# Fitting a minibinder to a universal stress protein

The target is a universal stress protein from Deltaproteobacteria bacterium HGW-Deltaproteobacteria-2, and the binder is a 93-residue miniprotein. Every structure here is modelled, and every verdict on binding is a prediction drawn from the modelled interface, not a measurement.

Target sequence: MFAPKNILVPTDFSKYADAALKIAVDMAVTYDANIYLLHAVDNTISRKSLDYGIRYEEIKQIEENSISSSAERLKKQAAAIIKSDKVKVVFDTKLGDPSEIILKEQKAKKVDLIVIASHGKSGIVRYLMGSVATKVAKSAKCPVMVVKI

Starting binder: MARRRRKWRVVEVDVSGMSDEEVDRVVDEMEARMAERRRRLGLPDPDPDADPDDPYVYAYPIAPIDGILRFALTGPFDPEEFEEDVAFLRARR

Predicted starting complex, target first:
Amino acid sequence: MFAPKNILVPTDFSKYADAALKIAVDMAVTYDANIYLLHAVDNTISRKSLDYGIRYEEIKQIEENSISSSAERLKKQAAAIIKSDKVKVVFDTKLGDPSEIILKEQKAKKVDLIVIASHGKSGIVRYLMGSVATKVAKSAKCPVMVVKI
Amino acid sequence: MARRRRKWRVVEVDVSGMSDEEVDRVVDEMEARMAERRRRLGLPDPDPDADPDDPYVYAYPIAPIDGILRFALTGPFDPEEFEEDVAFLRARR
Repeated sequence: MFAPKNILVPTDFSKYADAALKIAVDMAVTYDANIYLLHAVDNTISRKSLDYGIRYEEIKQIEENSISSSAERLKKQAAAIIKSDKVKVVFDTKLGDPSEIILKEQKAKKVDLIVIASHGKSGIVRYLMGSVATKVAKSAKCPVMVVKI
Repeated sequence: MARRRRKWRVVEVDVSGMSDEEVDRVVDEMEARMAERRRRLGLPDPDPDADPDDPYVYAYPIAPIDGILRFALTGPFDPEEFEEDVAFLRARR
């Protein structure tokens, strides 16, 4: 029987991630489920900056700033989208490759549904988010619902 | 404003033995069925800029696990339409 109780919702704070969260909230109300709202701070591009002579301490500061702002942004996203007081939200931020982080969190939090946005091929930014959804859908050990925009 | 909560229903199809291309065709066919249902009901196609409070009809694919492809269906439910969706998926292979 399909009745998720722990729903993982990755977000990059885009309108596409907003759409995925909206659908996940609708399910959480129906199934009385918790939502784990996750932001993965992607550090792969910033770490390549070391190859161009950017100092390690500057990279660490960028990463720390991104991590420190994430909790506030997650709360703002949740407040804008989640109107029901029956939905419990757990916020989390992890540093790393988004697809790897999502898959690790699915196992660590015993997630039984992942809801993730998928983009059509328009614009380079949207393609990268779609690439994460594709990798997660192929590798996850729980159901992965894909929200197409 | 009497209907505030969306009801979800899940339909399944056994896709074991299907190629990825065949699975994609099943997903495309289900999307086409939802698009026709939206046109009949006067509802818009999916739009990332749409008001999140607007009513909608979709079939969200859930990646296959153990050879079972699932769709999470939204929208106004007519018991006959739900049974037609089940029958459509069972007629595959």

The starting binder lies along a target strand, with Pro61 and Ala63 making backbone hydrogen bonds to the target's Val146 and Val144. Binder Tyr60 and Ile62 cover target Met145, while binder Trp8 rests on a helix bearing Ile23, Asp26, Met27 and Thr30. Salt bridges join binder Arg6 to target Asp26 and binder Glu31 to target Lys148. All replacements below are in the binder.

## Mutant 1

Arg5→Lys, Ile62→Pro and Ala63→Asp together bring a large predicted loss, with no reliable placement on the target. Ile62 normally touches the target's Phe2, Pro143 and Met145. Proline may distort the paired backbone here, and aspartate would put a charge beside target Ala137. The starting design stays.

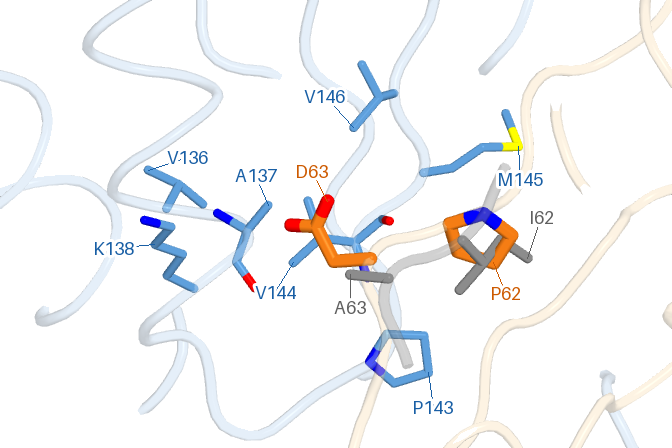
Ile62→Pro and Ala63→Asp, overlaid on the earlier pose near target Ala137 and Pro143–Val146, with old side chains gray, new ones orange and target residues blue. Throughout, dashed lines are the polar contacts of just the one model drawn; the discussion ignores those that don't recur across predictions.

## Mutant 2

With Pro52→Leu, Tyr56→Phe, Tyr60→Thr and Ala63→Met, the binder scores far below the start. The model cannot settle on a complex, so the replacements are dropped. One suspect is threonine, probably too short to cover the target's Ile23, Met145 and Val147 as Tyr60 does.

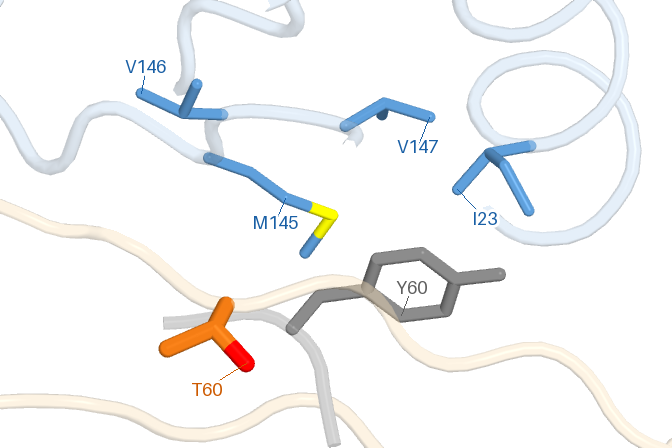
Tyr60→Thr beside target Ile23, Met145 and Val147.

## Mutant 3

The pairing of Arg5→Glu and Ile65→Gln is expected to help. Position 5 lets go of target Val29. Where Ile65 leaned on the target's Cys142 and Pro143, glutamine hydrogen-bonds to the Cys142 backbone, plausibly satisfying an exposed polar group. Target Asp26 also gains a salt bridge from binder Arg3 and a hydrogen bond from binder Tyr56. This becomes the best design so far.

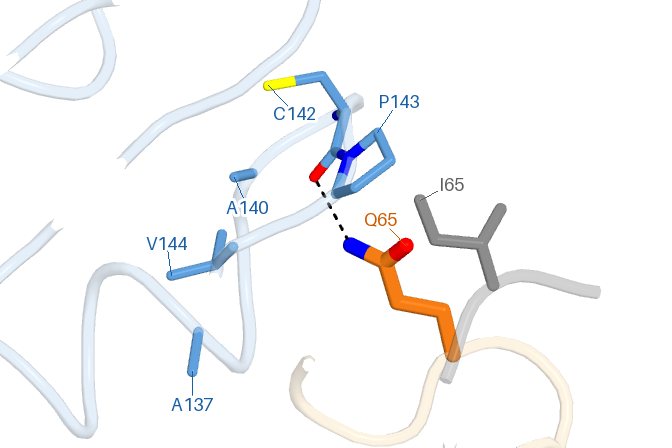
Ile65→Gln beside target Cys142 and Pro143.

## Mutant 4

Glu31→Asp with Tyr58→Trp scores about level with the best design so far. The shorter acid keeps the salt bridge to target Lys148, while tryptophan loses a contact that was only glancing. Target Asp26 trades its hydrogen bond with binder Tyr56 for one with Trp8. Neither replacement is kept.

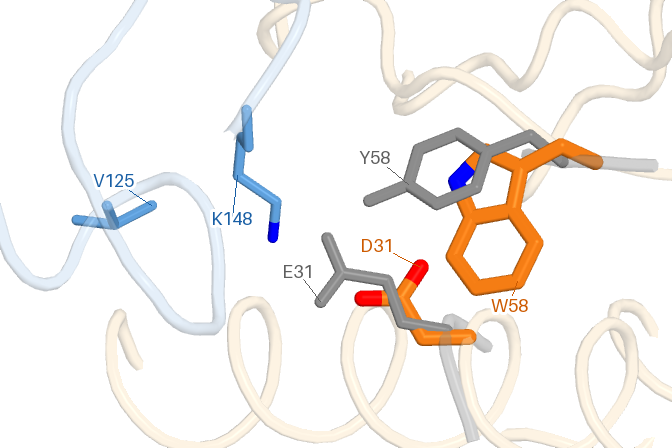
Glu31→Asp and Tyr58→Trp near target Val125 and Lys148.

## Mutant 5

Ala2→Ser, Ala50→Phe, Ala63→Val and Asp78→Thr yield a predicted gain. Ala50 only grazed target Lys22, but phenylalanine spreads over Ala19, Lys22 and Ile23, and its backbone hydrogen-bonds to that lysine. Val63 preserves the strand pairing and extends its reach from target Ala137 to Ile124, Leu128 and Val144.

Positions 2 and 78 make no lasting contact, so the added nonpolar burial is the likely cause, outweighing the loss of binder Arg3's salt bridge. All four replacements carry forward.

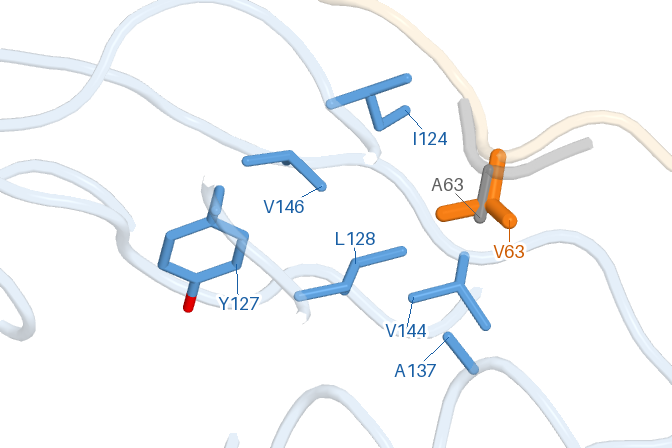
Ala63→Val among target Ile124, Leu128, Ala137 and Val144.

## Mutant 6

Together, Asp20→Ala, Pro52→Phe, Tyr56→Phe and Pro61→Gly are expected to hurt badly. No dependable complex emerges, and the mutant is set aside. Glycine could loosen the pairing strand and would give up proline's contact with target Ile124. Phe56 also lacks the hydroxyl that bonds to target Asp26.

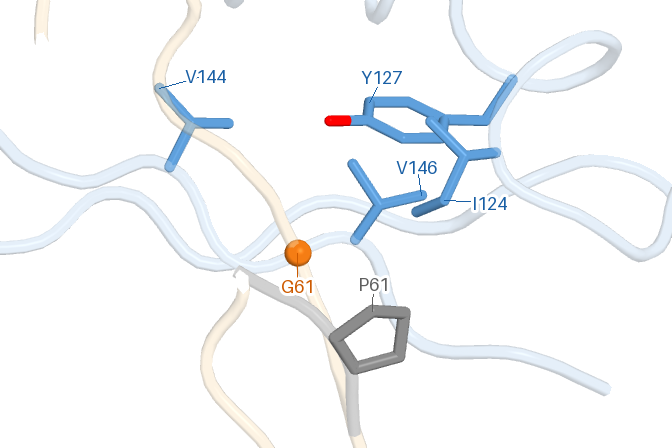
Pro61→Gly near target Ile124 and Val146.

## Mutant 7

Combining Val11→Glu with Phe50→Ala gives a large predicted loss. Alanine retains the backbone hydrogen bond to target Lys22 but no longer covers Ala19, Lys22 and Ile23, suggesting that the ring matters. Position 11 stays off the interface, though glutamate could disturb the binder's own fold. Both are discarded.

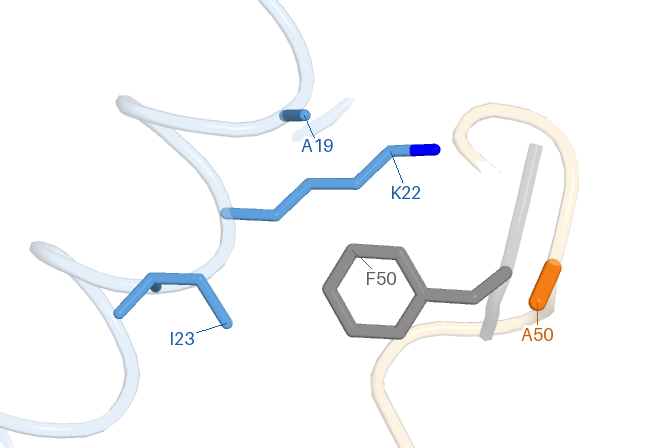
Phe50→Ala opposite target Ala19, Lys22 and Ile23.

## Mutant 8

The mutant carrying Val23→Ile, Phe50→Ile, Pro61→Glu and Gln65→Leu scores far below the best design so far. Glu61 finds a salt bridge with target Lys148 but loses the backbone bond to Val146. Ile50 fails to reproduce the ring's packing, and Leu65 swaps a hydrogen bond for nonpolar contact.

The binder shifts, pulling its Asp24 away from the target's Gly123–Val125 loop. One new charge pair apparently cannot repay all this, and nothing carries forward.

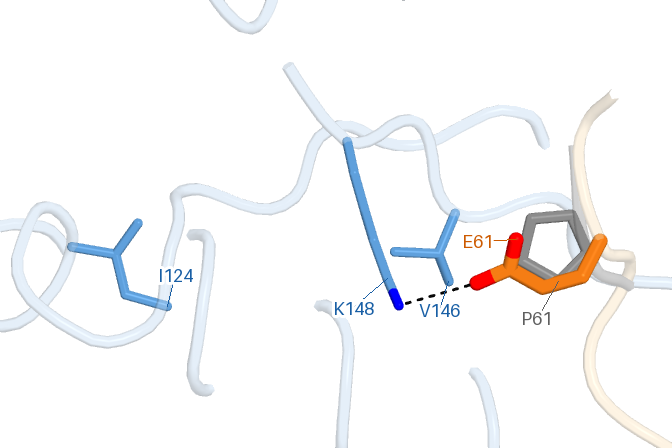
Pro61→Glu near target Ile124, Val146 and Lys148.

## Mutant 9

Phe50→Tyr and Tyr56→Asp come with a steep predicted loss and are not kept. Tyr50 still touches the target's Ala19 and Lys22 but misses Ile23, and binder positions 48 and 50 lose their backbone bonds to Lys22. Asp56 abandons target Ile23 and Asp26, perhaps repelled by the latter's like charge.

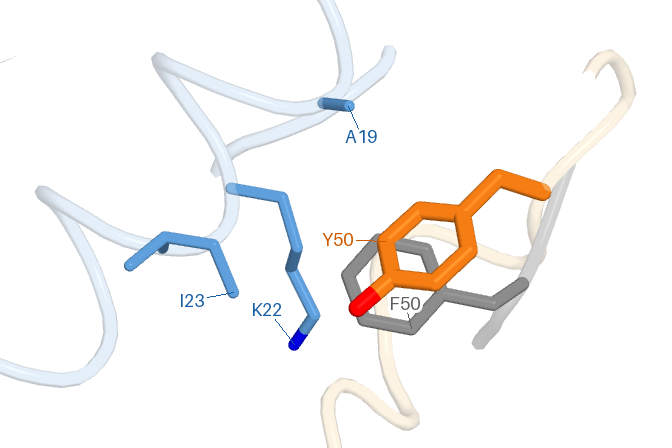
Phe50→Tyr against target Ala19, Lys22 and Ile23.

## Mutant 10

Trp8→Val, Asp28→Gln, Pro61→Leu and Gln65→Ile are expected to hurt considerably. Valine reaches only the target's Asp26 and Met27, whereas tryptophan also spanned Ile23, Thr30 and Tyr31. Neutral Gln28 forfeits the salt bridge to target Arg126, and the binder's hold on Val125 slips.

Leu61 keeps its backbone bond, but Ile65 loses glutamine's hydrogen bond. The damage may well be shared, and the best design so far stands.

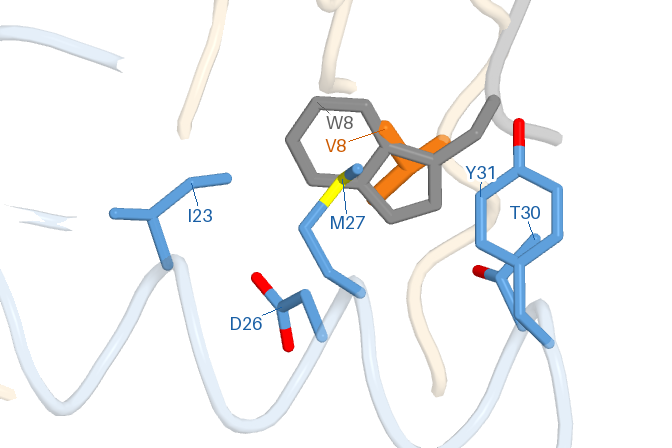
Trp8→Val facing target Ile23, Asp26, Met27, Thr30 and Tyr31.

## Mutant 11

Restoring two starting residues, Val63→Ala and Gln65→Ile, produces a large predicted loss. Ala63 still pairs with target Val144 but leaves the surrounding nonpolar patch unfilled. Ile65 packs against target Cys142 and Pro143 without a hydrogen bond, and binder Tyr56 disengages from the target helix. Valine and glutamine stay, though their separate contributions are unresolved.

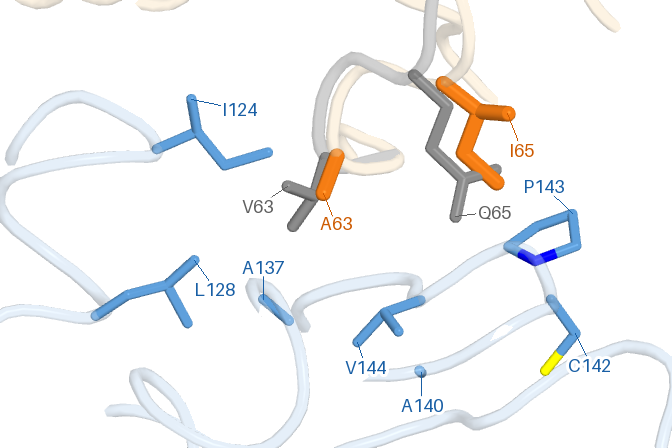
Val63→Ala and Gln65→Ile near target Ile124, Ala137, Cys142 and Pro143.

## Mutant 12

With Asp20→Asn, Glu31→Phe and Gln65→Asn, the design scores far below the best so far. Its placement is uncertain, so explanations are tentative. Phenylalanine cannot form a salt bridge with target Lys148, and asparagine at 65 may fall short of the target's Cys142 backbone. The mutant is dropped.

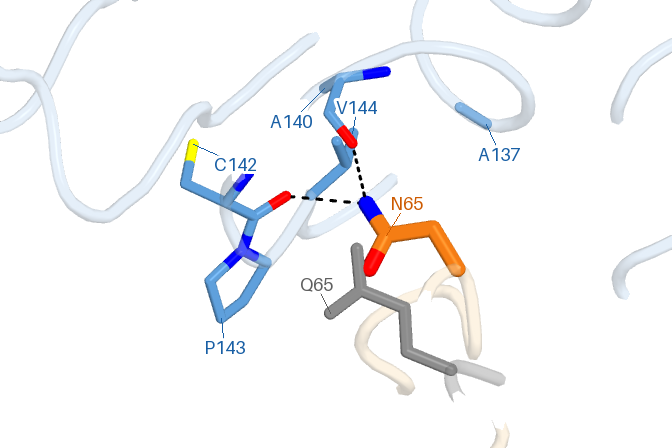
Gln65→Asn near target Cys142 and Pro143.

## Mutant 13

Pro46→Ile, Asp47→Thr and Thr74→Val add up to a predicted gain. Like proline, Ile46 rests on target Ile149, while positions 47 and 74 still only brush the target. Around target Asp26, binder Lys7 takes over the salt bridge from Arg6, and Pro52 and Tyr56 move in as Trp8 withdraws. These contacts do not clearly explain the gain, but this is now the best design so far.

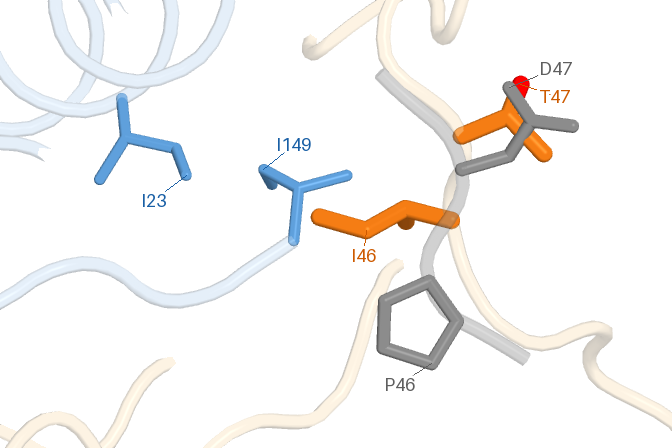
Pro46→Ile and Asp47→Thr near target Ile23 and Ile149.

## Mutant 14

Asp20→Met, Val63→Ala and Leu69→Asn are expected to hurt severely, leaving no convincing bound arrangement. Alanine again removes bulk that meets the target's Ile124, Ala137 and Val144. Changing Asp20, which touches target Val125, or making position 69 polar could also contribute. None is retained.

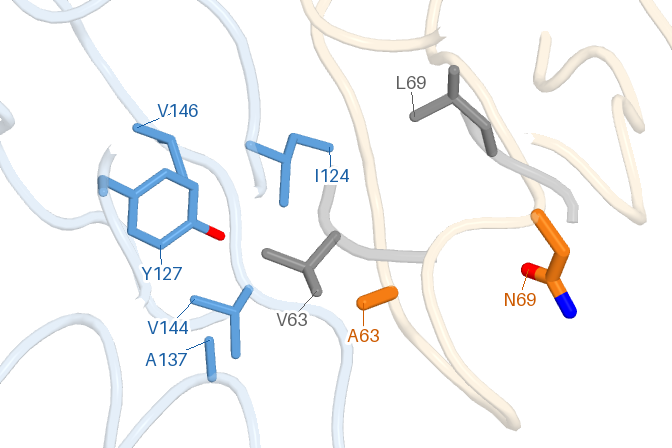
Val63→Ala and Leu69→Asn, overlaid on the earlier pose near target Ile124, Ala137 and Val144.

## Mutant 15

For Glu31→Ser, Pro52→His, Tyr60→Arg and Arg70→Met, the result is a large predicted loss, and the model offers no trustworthy complex. Arginine would bring charge to the nonpolar surface of target Ile23, Met145 and Val147, while serine gives up the salt bridge to Lys148. These replacements are left behind.

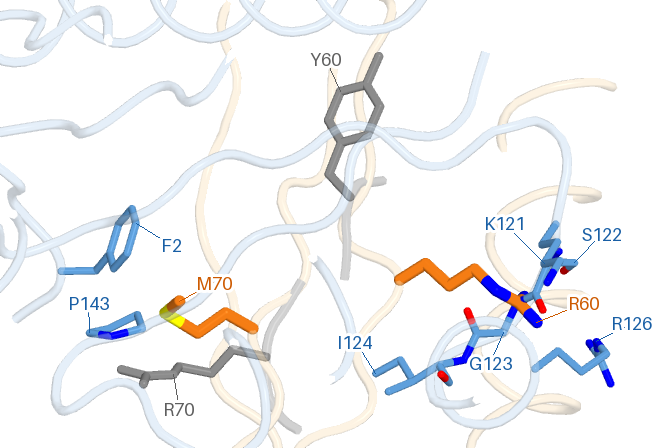
Tyr60→Arg and Arg70→Met, overlaid on the earlier pose with target Phe2, Ile124 and Pro143.

## The final design

Mutant 13 is the overall best, combining its own replacements with those of mutants 3 and 5. It scores far above the start, with a confidently predicted interface.

Final binder: MSRRERKWRVVEVDVSGMSDEEVDRVVDEMEARMAERRRRLGLPDITPDFDPDDPYVYAYPIVPQDGILRFALVGPFTPEEFEEDVAFLRARR

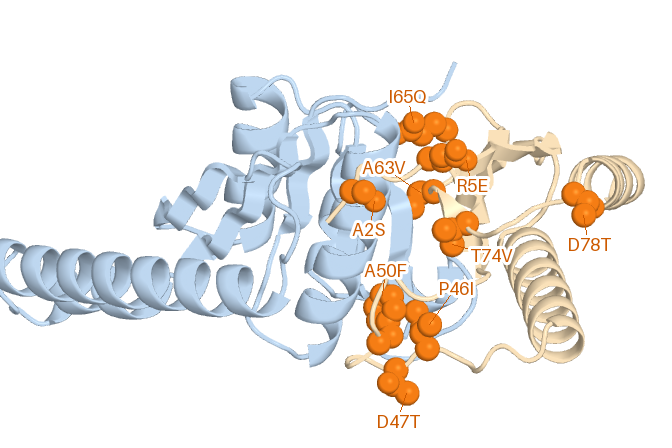
The final complex, with the target pale blue, the binder pale orange and side chains that differ from the start as orange spheres.

## What this target wants

The predictions favor backbone pairing with the target's Val144 and Val146, flanked by nonpolar side chains: binder Tyr60 and Ile62 over target Met145, Pro61 against Ile124, and valine at 63 reaching Ala137. Along the target helix they favor broad aromatic rings, with binder Phe50 covering Ala19, Lys22 and Ile23, and Trp8 spanning Ile23 to Tyr31.

Polar partners complete the modelled interface. Binder Gln65 bonds to the target's Cys142 backbone, and binder Lys7 and Tyr56 meet target Asp26. Acids at binder positions 24 and 28 pair with target Arg126, and either acid at 31 reaches Lys148.

The predictions argue against shrinking residues 8, 50, 60 or 63, putting charge on the nonpolar patches, disturbing the paired strand or removing those polar partners. Even Tyr or Ile at 50 covers less of the target than Phe. Because every mutant combines replacements, these preferences remain inferences, best supported at positions 50, 63 and 65.